# Side-chain replacements in an antibody Fv against a bacterial pleckstrin homology domain

The target, a pleckstrin homology domain-containing protein from Sphingomonadales: MGLFNATETNSETVARDYAPVLIEGERVLIAFKTMRDLVFLTNYRLCTVNVQGLTGRKVEIESIPYRSITRWAIERAGTFDMDADLTVWVAGSDEPLEVKVAASANIVGVQQVLARAILGGGR

The starting antibody Fv: VH: EVQLQQSGPELVKPGASVKISCKASGYIFITYIMNWVKQSHGKSLEWIGNINPLFDYTSYNQKFKGKATLTVDKSSTTAYMELRSLTSEDSAVYYCTRWDLGEDGLDYWGQGTTLTVSS VL: DIVMTQSHKFMSTSVGDRVSITCKASQDVKTFLAWYQQKPGQSPKLLIYSASKRHTGVPDRFTGSGSGTDFTFTISSVQAEDLAVYYCQQSRYYPYTFGGGTKLEIK

Structure prediction before any mutation:
Amino acid sequence: MGLFNATETNSETVARDYAPVLIEGERVLIAFKTMRDLVFLTNYRLCTVNVQGLTGRKVEIESIPYRSITRWAIERAGTFDMDADLTVWVAGSDEPLEVKVAASANIVGVQQVLARAILGGGR
Amino acid sequence: EVQLQQSGPELVKPGASVKISCKASGYIFITYIMNWVKQSHGKSLEWIGNINPLFDYTSYNQKFKGKATLTVDKSSTTAYMELRSLTSEDSAVYYCTRWDLGEDGLDYWGQGTTLTVSS
Amino acid sequence: DIVMTQSHKFMSTSVGDRVSITCKASQDVKTFLAWYQQKPGQSPKLLIYSASKRHTGVPDRFTGSGSGTDFTFTISSVQAEDLAVYYCQQSRYYPYTFGGGTKLEIK
């Protein structure tokens, strides 16, 4: 479904801590984290790590190739809402991926990273 | 309630090895990176390394490579640090501490384990 | 390794005073900077993360500011229980590194 109360986190740390899921030449460009879930964009794909169940018995690591992303949107609702909503629509999926980022101040920077990654093929 | 419960103090002879445990409770163990920190008497804090329990993936401060080995047991939600070839310079308090990737900080700390290496 | 420098090892103050502790990084660490409090005989406790954000349960009198290489931790009205050593720590690059600590003494 989506990540709520996510914060942008250190992409260098994510790249080091999650190196086992990355391939040669893959770099983490931007990452968002909640208490149990992670979403990060690389130069090749959008990746999610979802921990499921009360005890974390199941972990899903999903990869979304950029060519499967049909549309994305970033929204900041009003001047009183410091949250930013990132929505990503994936071909063949009924529901979009939603990430609600708390206290994000750099919505333009996030949009530029997404645009470069998705449109540029991760260059 | 998040708790990190460390094993008790150790008094050991030079050349020996010791394995310090850190039992985690009150959170989903595999979603946080476990870090280890050394505090020598009257001195600052030194980061030893960490382990991602999702992959058993470790990163070490170069200073502690060959000295420390980090492992986890997911079924018991326990992290371990083994220190080998002990010298008096290894005498210190050792902490396990949880890395919160969402806050970019070491948000909960164990009570510390005092290691004394004495002839 | 990034060297984190706290220029004052000791500071003495009185209850109710405003005190600021500085921390300088040898390289740009952006906002990946945390402040910890260690009271006598206790483990460190996270107070400030991301240079300026308070960890859950931390009183409003504790604030942090700065980015890049120059950081400041401020206690707006010192309380008797604030007797501790305060450490900064960068997390942009491994190895994570800590400042040498600033011991705050309360008169």

The site centres on a helical stretch of the target, from Thr13 to Val21, flanked by strands and loops. Heavy-chain CDR-H1 lies against target Arg36 and Val51, CDR-H2 covers Asp17 to Val21, and CDR-H3 reaches Thr7, Thr9 and Lys33. The light chain meets target Asn10, Arg16 and Asp17. Numbering is sequential along each chain.

All structures and binding outcomes here come from computation, not measurement. Each round alters the template, meaning the best design so far.

## Round 1: tyrosine in place of heavy-chain Gly102

Is this replacement predicted to let the binder engage the target more strongly?

Result: No, far less strongly. The glycine backbone hydrogen-bonds to target Thr7, whereas the tyrosine variant cannot be placed reliably, leaving no contacts to explain the loss. This template's CDR-H3 may accommodate the ring poorly.

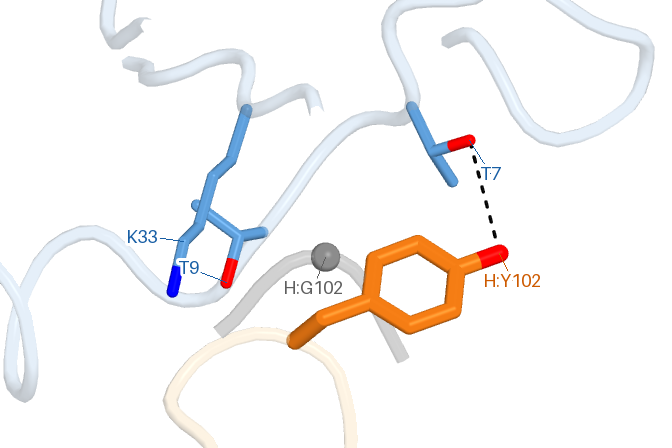
Tyrosine in place of heavy-chain Gly102 near target Thr7, Thr9 and Lys33, with the old side chain gray, the new one orange and target residues blue. The close-ups each come from a single predicted structure, whose polar contacts are dashed; the description keeps to bonds found in a majority of the models.

## Round 2: phenylalanine in place of heavy-chain Leu101, glycine in place of light-chain Arg92

True or false: relative to the template, this pair is expected to favor binding.

Result: False; it is expected to disfavor binding greatly. Leu101 rests against target Thr13, Val14, Tyr18 and Lys33, and its backbone bonds to Thr9. The Arg92 backbone bonds to target Arg16. The variant has no trustworthy binding arrangement, and either replacement could be responsible.

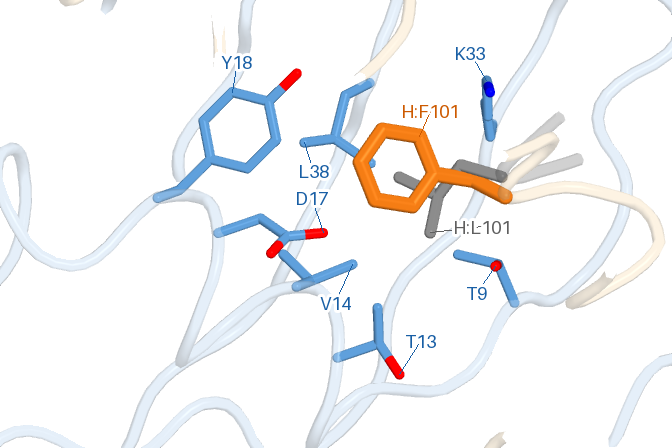
Phenylalanine in place of heavy-chain Leu101, with target Thr13, Val14, Tyr18 and Lys33.

## Round 3: tyrosine in place of heavy-chain Ile33

Does this replacement make the modelled association less stable?

Result: Yes, much less stable. Ile33 sits against target Asp17, and with tyrosine the complex becomes too uncertain to interpret. The larger ring plausibly crowds the helix.

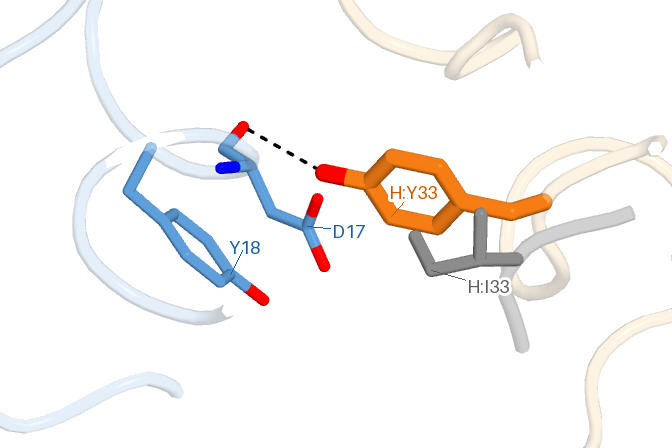
Tyrosine in place of heavy-chain Ile33, with target Asp17 and Tyr18.

## Round 4: serine in place of light-chain Tyr94

Will serine let the binder engage the target more strongly in the prediction?

Result: No, about as strongly, so the template stays. Tyr94 leans on target Arg16 and hydrogen-bonds to Asp17, while serine makes no lasting contact. New packing may compensate: heavy-chain Trp99 meets target Arg16, and heavy-chain Ile30 meets target Val51 and Gly56.

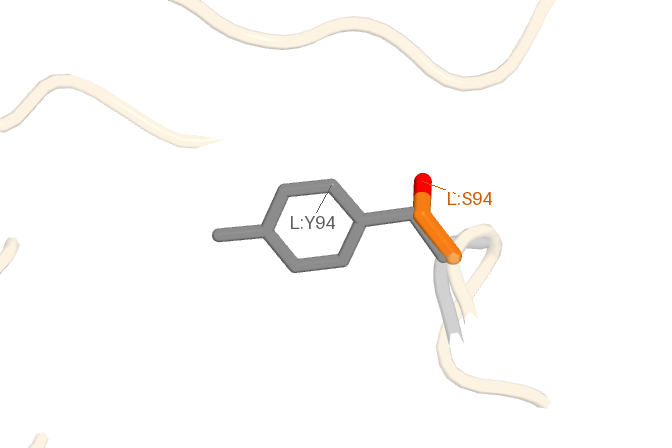
Serine in place of light-chain Tyr94, with the old binder overlaid on the new pose.

## Round 5: aspartate in place of heavy-chain Gly102, leucine in place of light-chain Tyr96

True or false: this pair would favor predicted binding.

Result: False; it would strongly disfavor it. In the template, Gly102 bonds to target Thr7 and Tyr96 only grazes target Thr13. No dependable complex emerges for the variant, so the two effects cannot be separated.

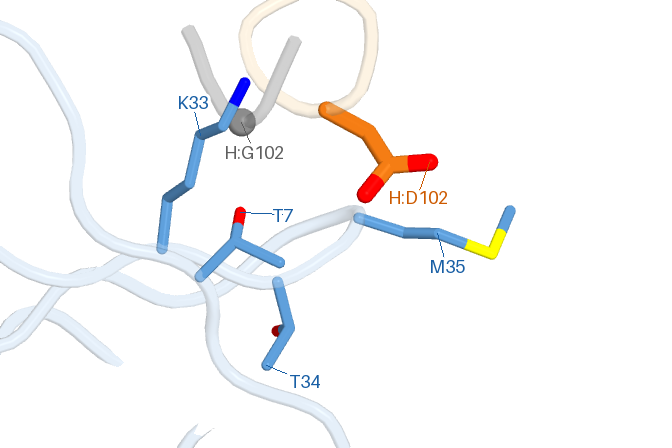
Aspartate in place of heavy-chain Gly102, with target Thr7, Lys33, Thr34 and Met35.

## Round 6: isoleucine in place of heavy-chain Thr31

Does isoleucine make the computed association less stable?

Result: No, it becomes more stable, and this design is the new template. Threonine touches target Arg36 and Val51, while isoleucine concentrates on Val51. Exchanging a hydroxyl for more hydrocarbon probably suits that nonpolar neighbour. Elsewhere, light-chain Tyr96 gains a hydrogen bond to target Arg16, and heavy-chain Trp99 settles against target Thr13.

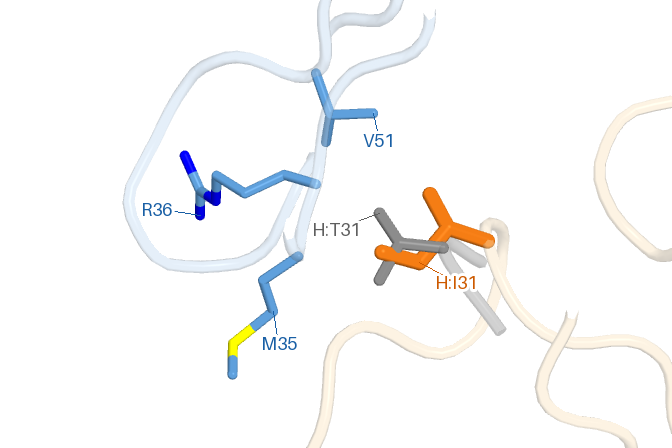
Isoleucine in place of heavy-chain Thr31, with target Met35, Arg36 and Val51.

## Round 7: arginine in place of light-chain Tyr94

Is arginine expected to let the binder engage the target more strongly?

Result: No, less strongly. In this template, Tyr94 both packs against and hydrogen-bonds to target Arg16, which arginine scarcely reaches. Heavy-chain Leu101 also loses its hold on target Thr13 and Val14. Since serine was tolerated earlier, positive charge near Arg16 is a likelier cause than loss of the ring.

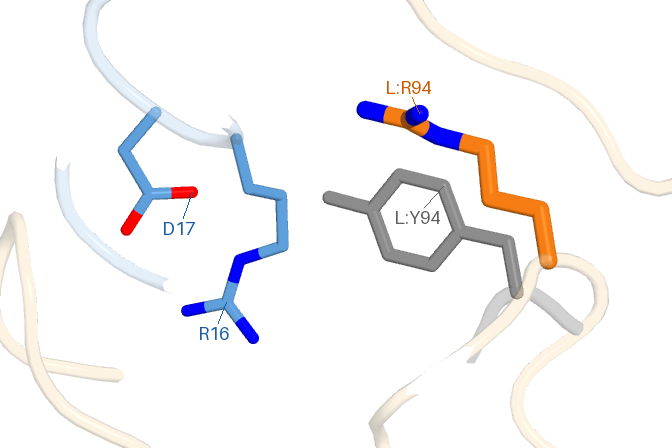
Arginine in place of light-chain Tyr94, with target Arg16 and Asp17.

## Round 8: threonine in place of heavy-chain Ile28

True or false: the model would have threonine favor binding.

Result: False; it would disfavor binding. Ile28 brushes target Arg36, Val51 and the loop from Leu54 to Gly56, whereas threonine packs against Gly56. These contacts do not clearly explain the decline, though a larger nonpolar group may cover this patch better.

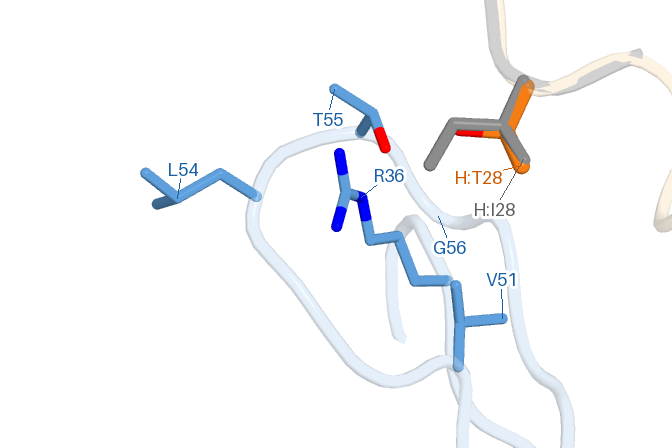
Threonine in place of heavy-chain Ile28, with target Arg36, Val51, Leu54, Thr55 and Gly56.

## Round 9: aspartate in place of heavy-chain Gly102

Does aspartate alone make the predicted association less stable?

Result: Yes, less stable. Glycine here lightly touches target Thr9 and Lys33. Aspartate only skims Thr7 and Lys33, forming no salt bridge with the lysine. Its charge may lose contact with water without gaining a partner.

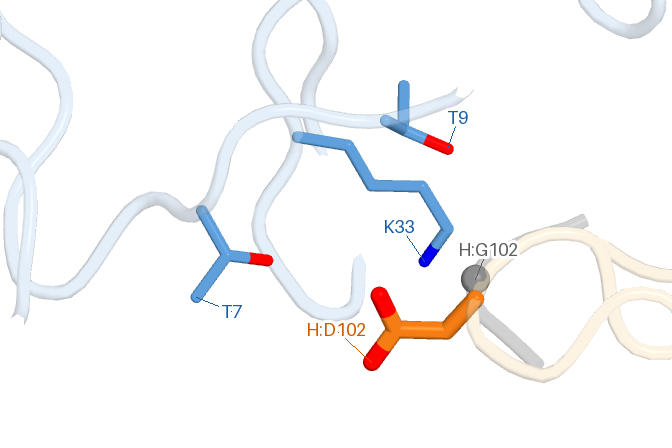
Aspartate in place of heavy-chain Gly102, with target Thr7, Thr9 and Lys33.

## Round 10: tyrosine in place of heavy-chain Leu101

Will tyrosine let the modelled binder engage the target more strongly?

Result: Yes, more strongly, and it joins Ile31 in the template. Tyrosine keeps leucine's packing against target Thr13, Val14 and Lys33 and extends it to Thr9 and Asp17. It hydrogen-bonds to the Thr13 and Asp17 side chains and the Thr13 and Val14 backbone, while its own backbone bonds to Thr9. A ring tipped with a hydroxyl seems to satisfy both the nonpolar and polar parts of this pocket.

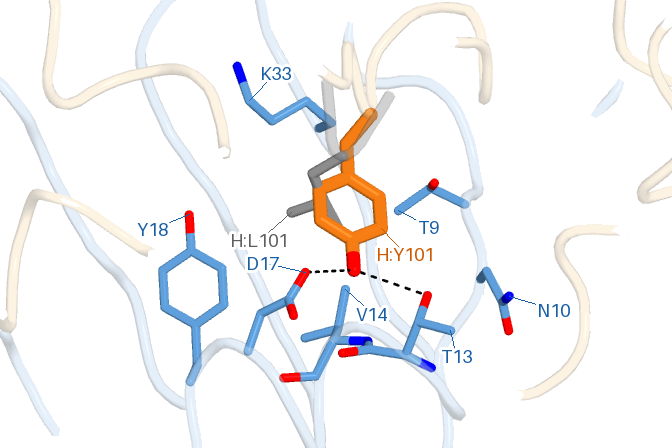
Tyrosine in place of heavy-chain Leu101, with target Thr9, Thr13, Val14, Asp17 and Lys33.

## Round 11: glutamine in place of heavy-chain Ser59, tyrosine in place of heavy-chain Gly102

True or false: this pair is predicted to favor binding.

Result: True, and both are carried forward. Serine hardly reaches target Arg16, but the longer glutamine hydrogen-bonds to Arg16 and Asp17, as an amide that both accepts and donates can. Where glycine made glancing contact, Tyr102 lies across target Thr7, Lys33, Thr34 and Met35, with a backbone bond to Thr7.

Neither replacement can be credited alone. Tyr102 fared very badly in round 1, so its effect appears to depend on its surroundings, perhaps on Tyr101.

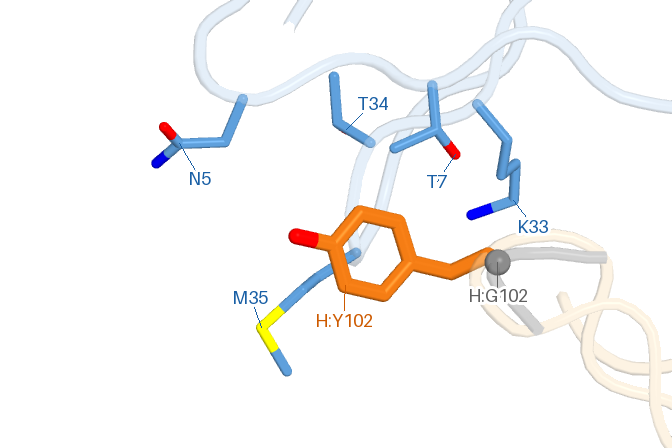
Tyrosine in place of heavy-chain Gly102, with target Thr7, Lys33, Thr34 and Met35.

## Round 12: isoleucine in place of heavy-chain Phe55, valine in place of heavy-chain Tyr102

Does this pair make the computed association less stable?

Result: Yes, far less stable. Isoleucine retains phenylalanine's contacts with target Tyr18, Pro20 and Val21 but misses Ile61. Valine gives up tyrosine's packing and its bond to target Thr7, merely brushing Asn10 and Lys33. Both smaller side chains cover less surface, and either or both may cause the loss.

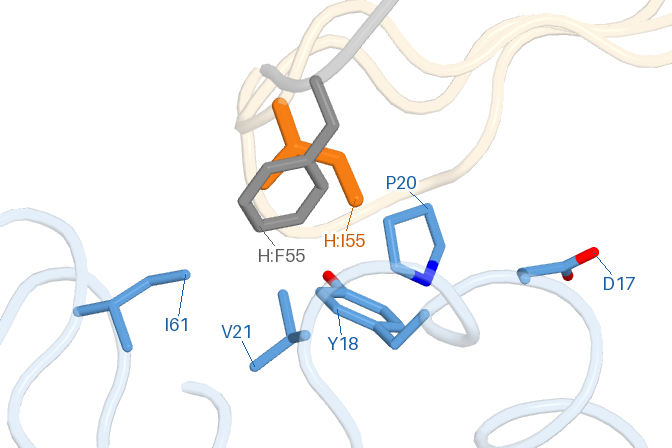
Isoleucine in place of heavy-chain Phe55, with target Tyr18, Pro20, Val21 and Ile61.

## Round 13: glutamine in place of heavy-chain Tyr101

Is glutamine predicted to let the binder engage the target more strongly?

Result: No, much less strongly. Tyrosine's network with target Thr9, Thr13, Val14 and Asp17 vanishes, leaving a backbone bond to Lys33. Neighbouring heavy-chain Tyr102 also loses its bond to target Thr7. Polarity without a bulky nonpolar body seems insufficient here.

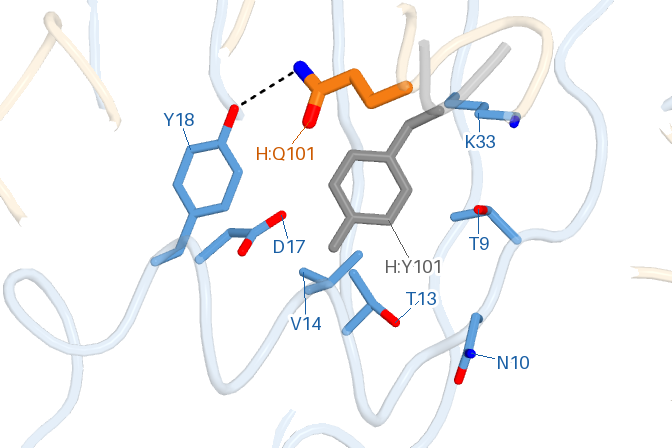
Glutamine in place of heavy-chain Tyr101, with target Thr9, Thr13, Val14, Asp17 and Lys33.

## Round 14: histidine in place of heavy-chain Tyr102

True or false: histidine is expected to favor binding.

Result: False; binding is expected to be essentially unaffected, and tyrosine stays. Histidine preserves the contacts with target Thr7, Lys33 and Thr34, trading Met35 packing for a hydrogen bond to the Asn5 backbone. Either flat ring apparently serves in this template.

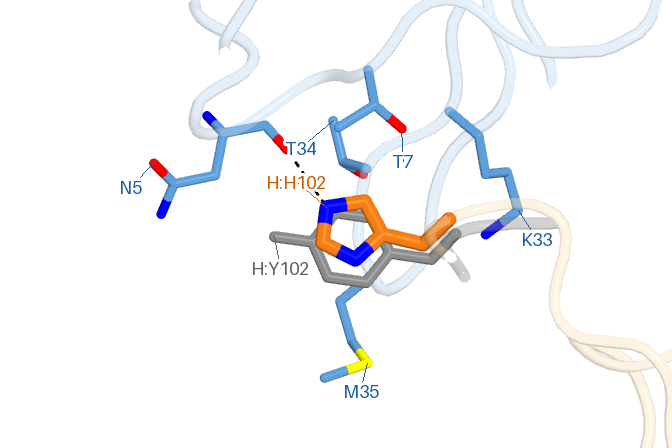
Histidine in place of heavy-chain Tyr102, with target Asn5, Thr7, Lys33, Thr34 and Met35.

## Round 15: glutamate in place of light-chain Tyr93

Does glutamate make the modelled association less stable?

Result: No, stability is about the same, and the template is unchanged. Tyrosine rests against target Glu12, whereas glutamate puts a like charge beside it. A new salt bridge from light-chain Arg92 to Glu12 may offset the repulsion.

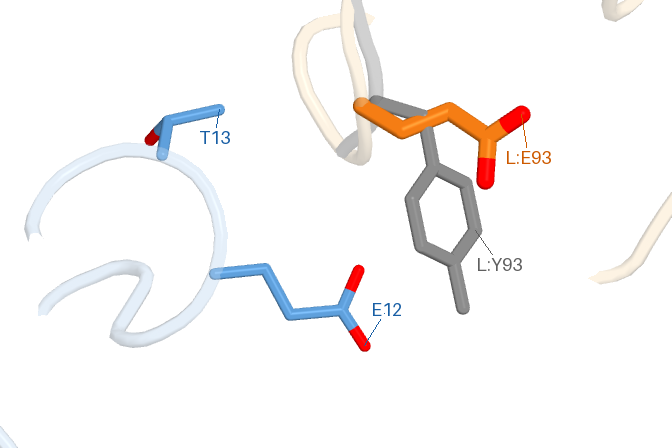
Glutamate in place of light-chain Tyr93, with target Glu12 and Thr13.

## The final design

The best design overall comes from round 11: VH: EVQLQQSGPELVKPGASVKISCKASGYIFIIYIMNWVKQSHGKSLEWIGNINPLFDYTQYNQKFKGKATLTVDKSSTTAYMELRSLTSEDSAVYYCTRWDYYEDGLDYWGQGTTLTVSS VL: DIVMTQSHKFMSTSVGDRVSITCKASQDVKTFLAWYQQKPGQSPKLLIYSASKRHTGVPDRFTGSGSGTDFTFTISSVQAEDLAVYYCQQSRYYPYTFGGGTKLEIK

Its replacements are heavy-chain Ile31, Gln59, Tyr101 and Tyr102. It has a confidently modelled interface and is predicted to bind far better than the starting Fv.

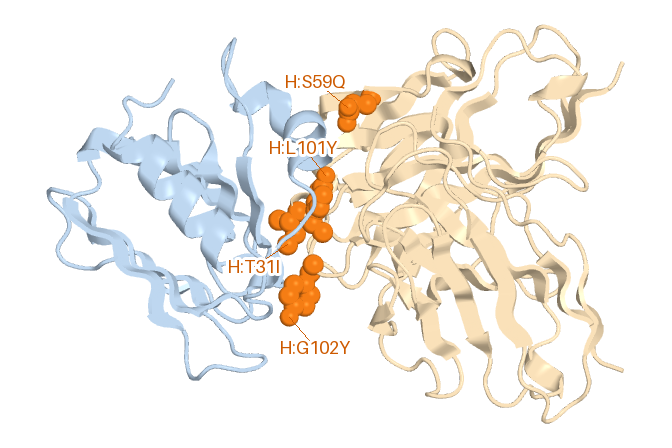
The final complex, with the target pale blue, the binder pale orange and the side chains that differ from the start as orange spheres.

## What this target wants from a binder

The predictions favor tyrosine at heavy-chain 101, packing and hydrogen-bonding among target Thr13, Val14 and Asp17. With that in place, they accept tyrosine or histidine at heavy-chain 102, across target Thr7 and Lys33. They also favor isoleucine over threonine at heavy-chain 28 and 31, near target Gly56 and Val51.

Heavy-chain Phe55 covers the nonpolar patch around target Pro20 and Ile61, and heavy-chain Gln59 links target Arg16 and Asp17, though neither position is varied alone. Light-chain 93 and 94 are more forgiving, tolerating glutamate and serine respectively.

The predictions argue against tyrosine at heavy-chain 33, glutamine at heavy-chain 101, aspartate at heavy-chain 102 and arginine at light-chain 94, beside target Arg16.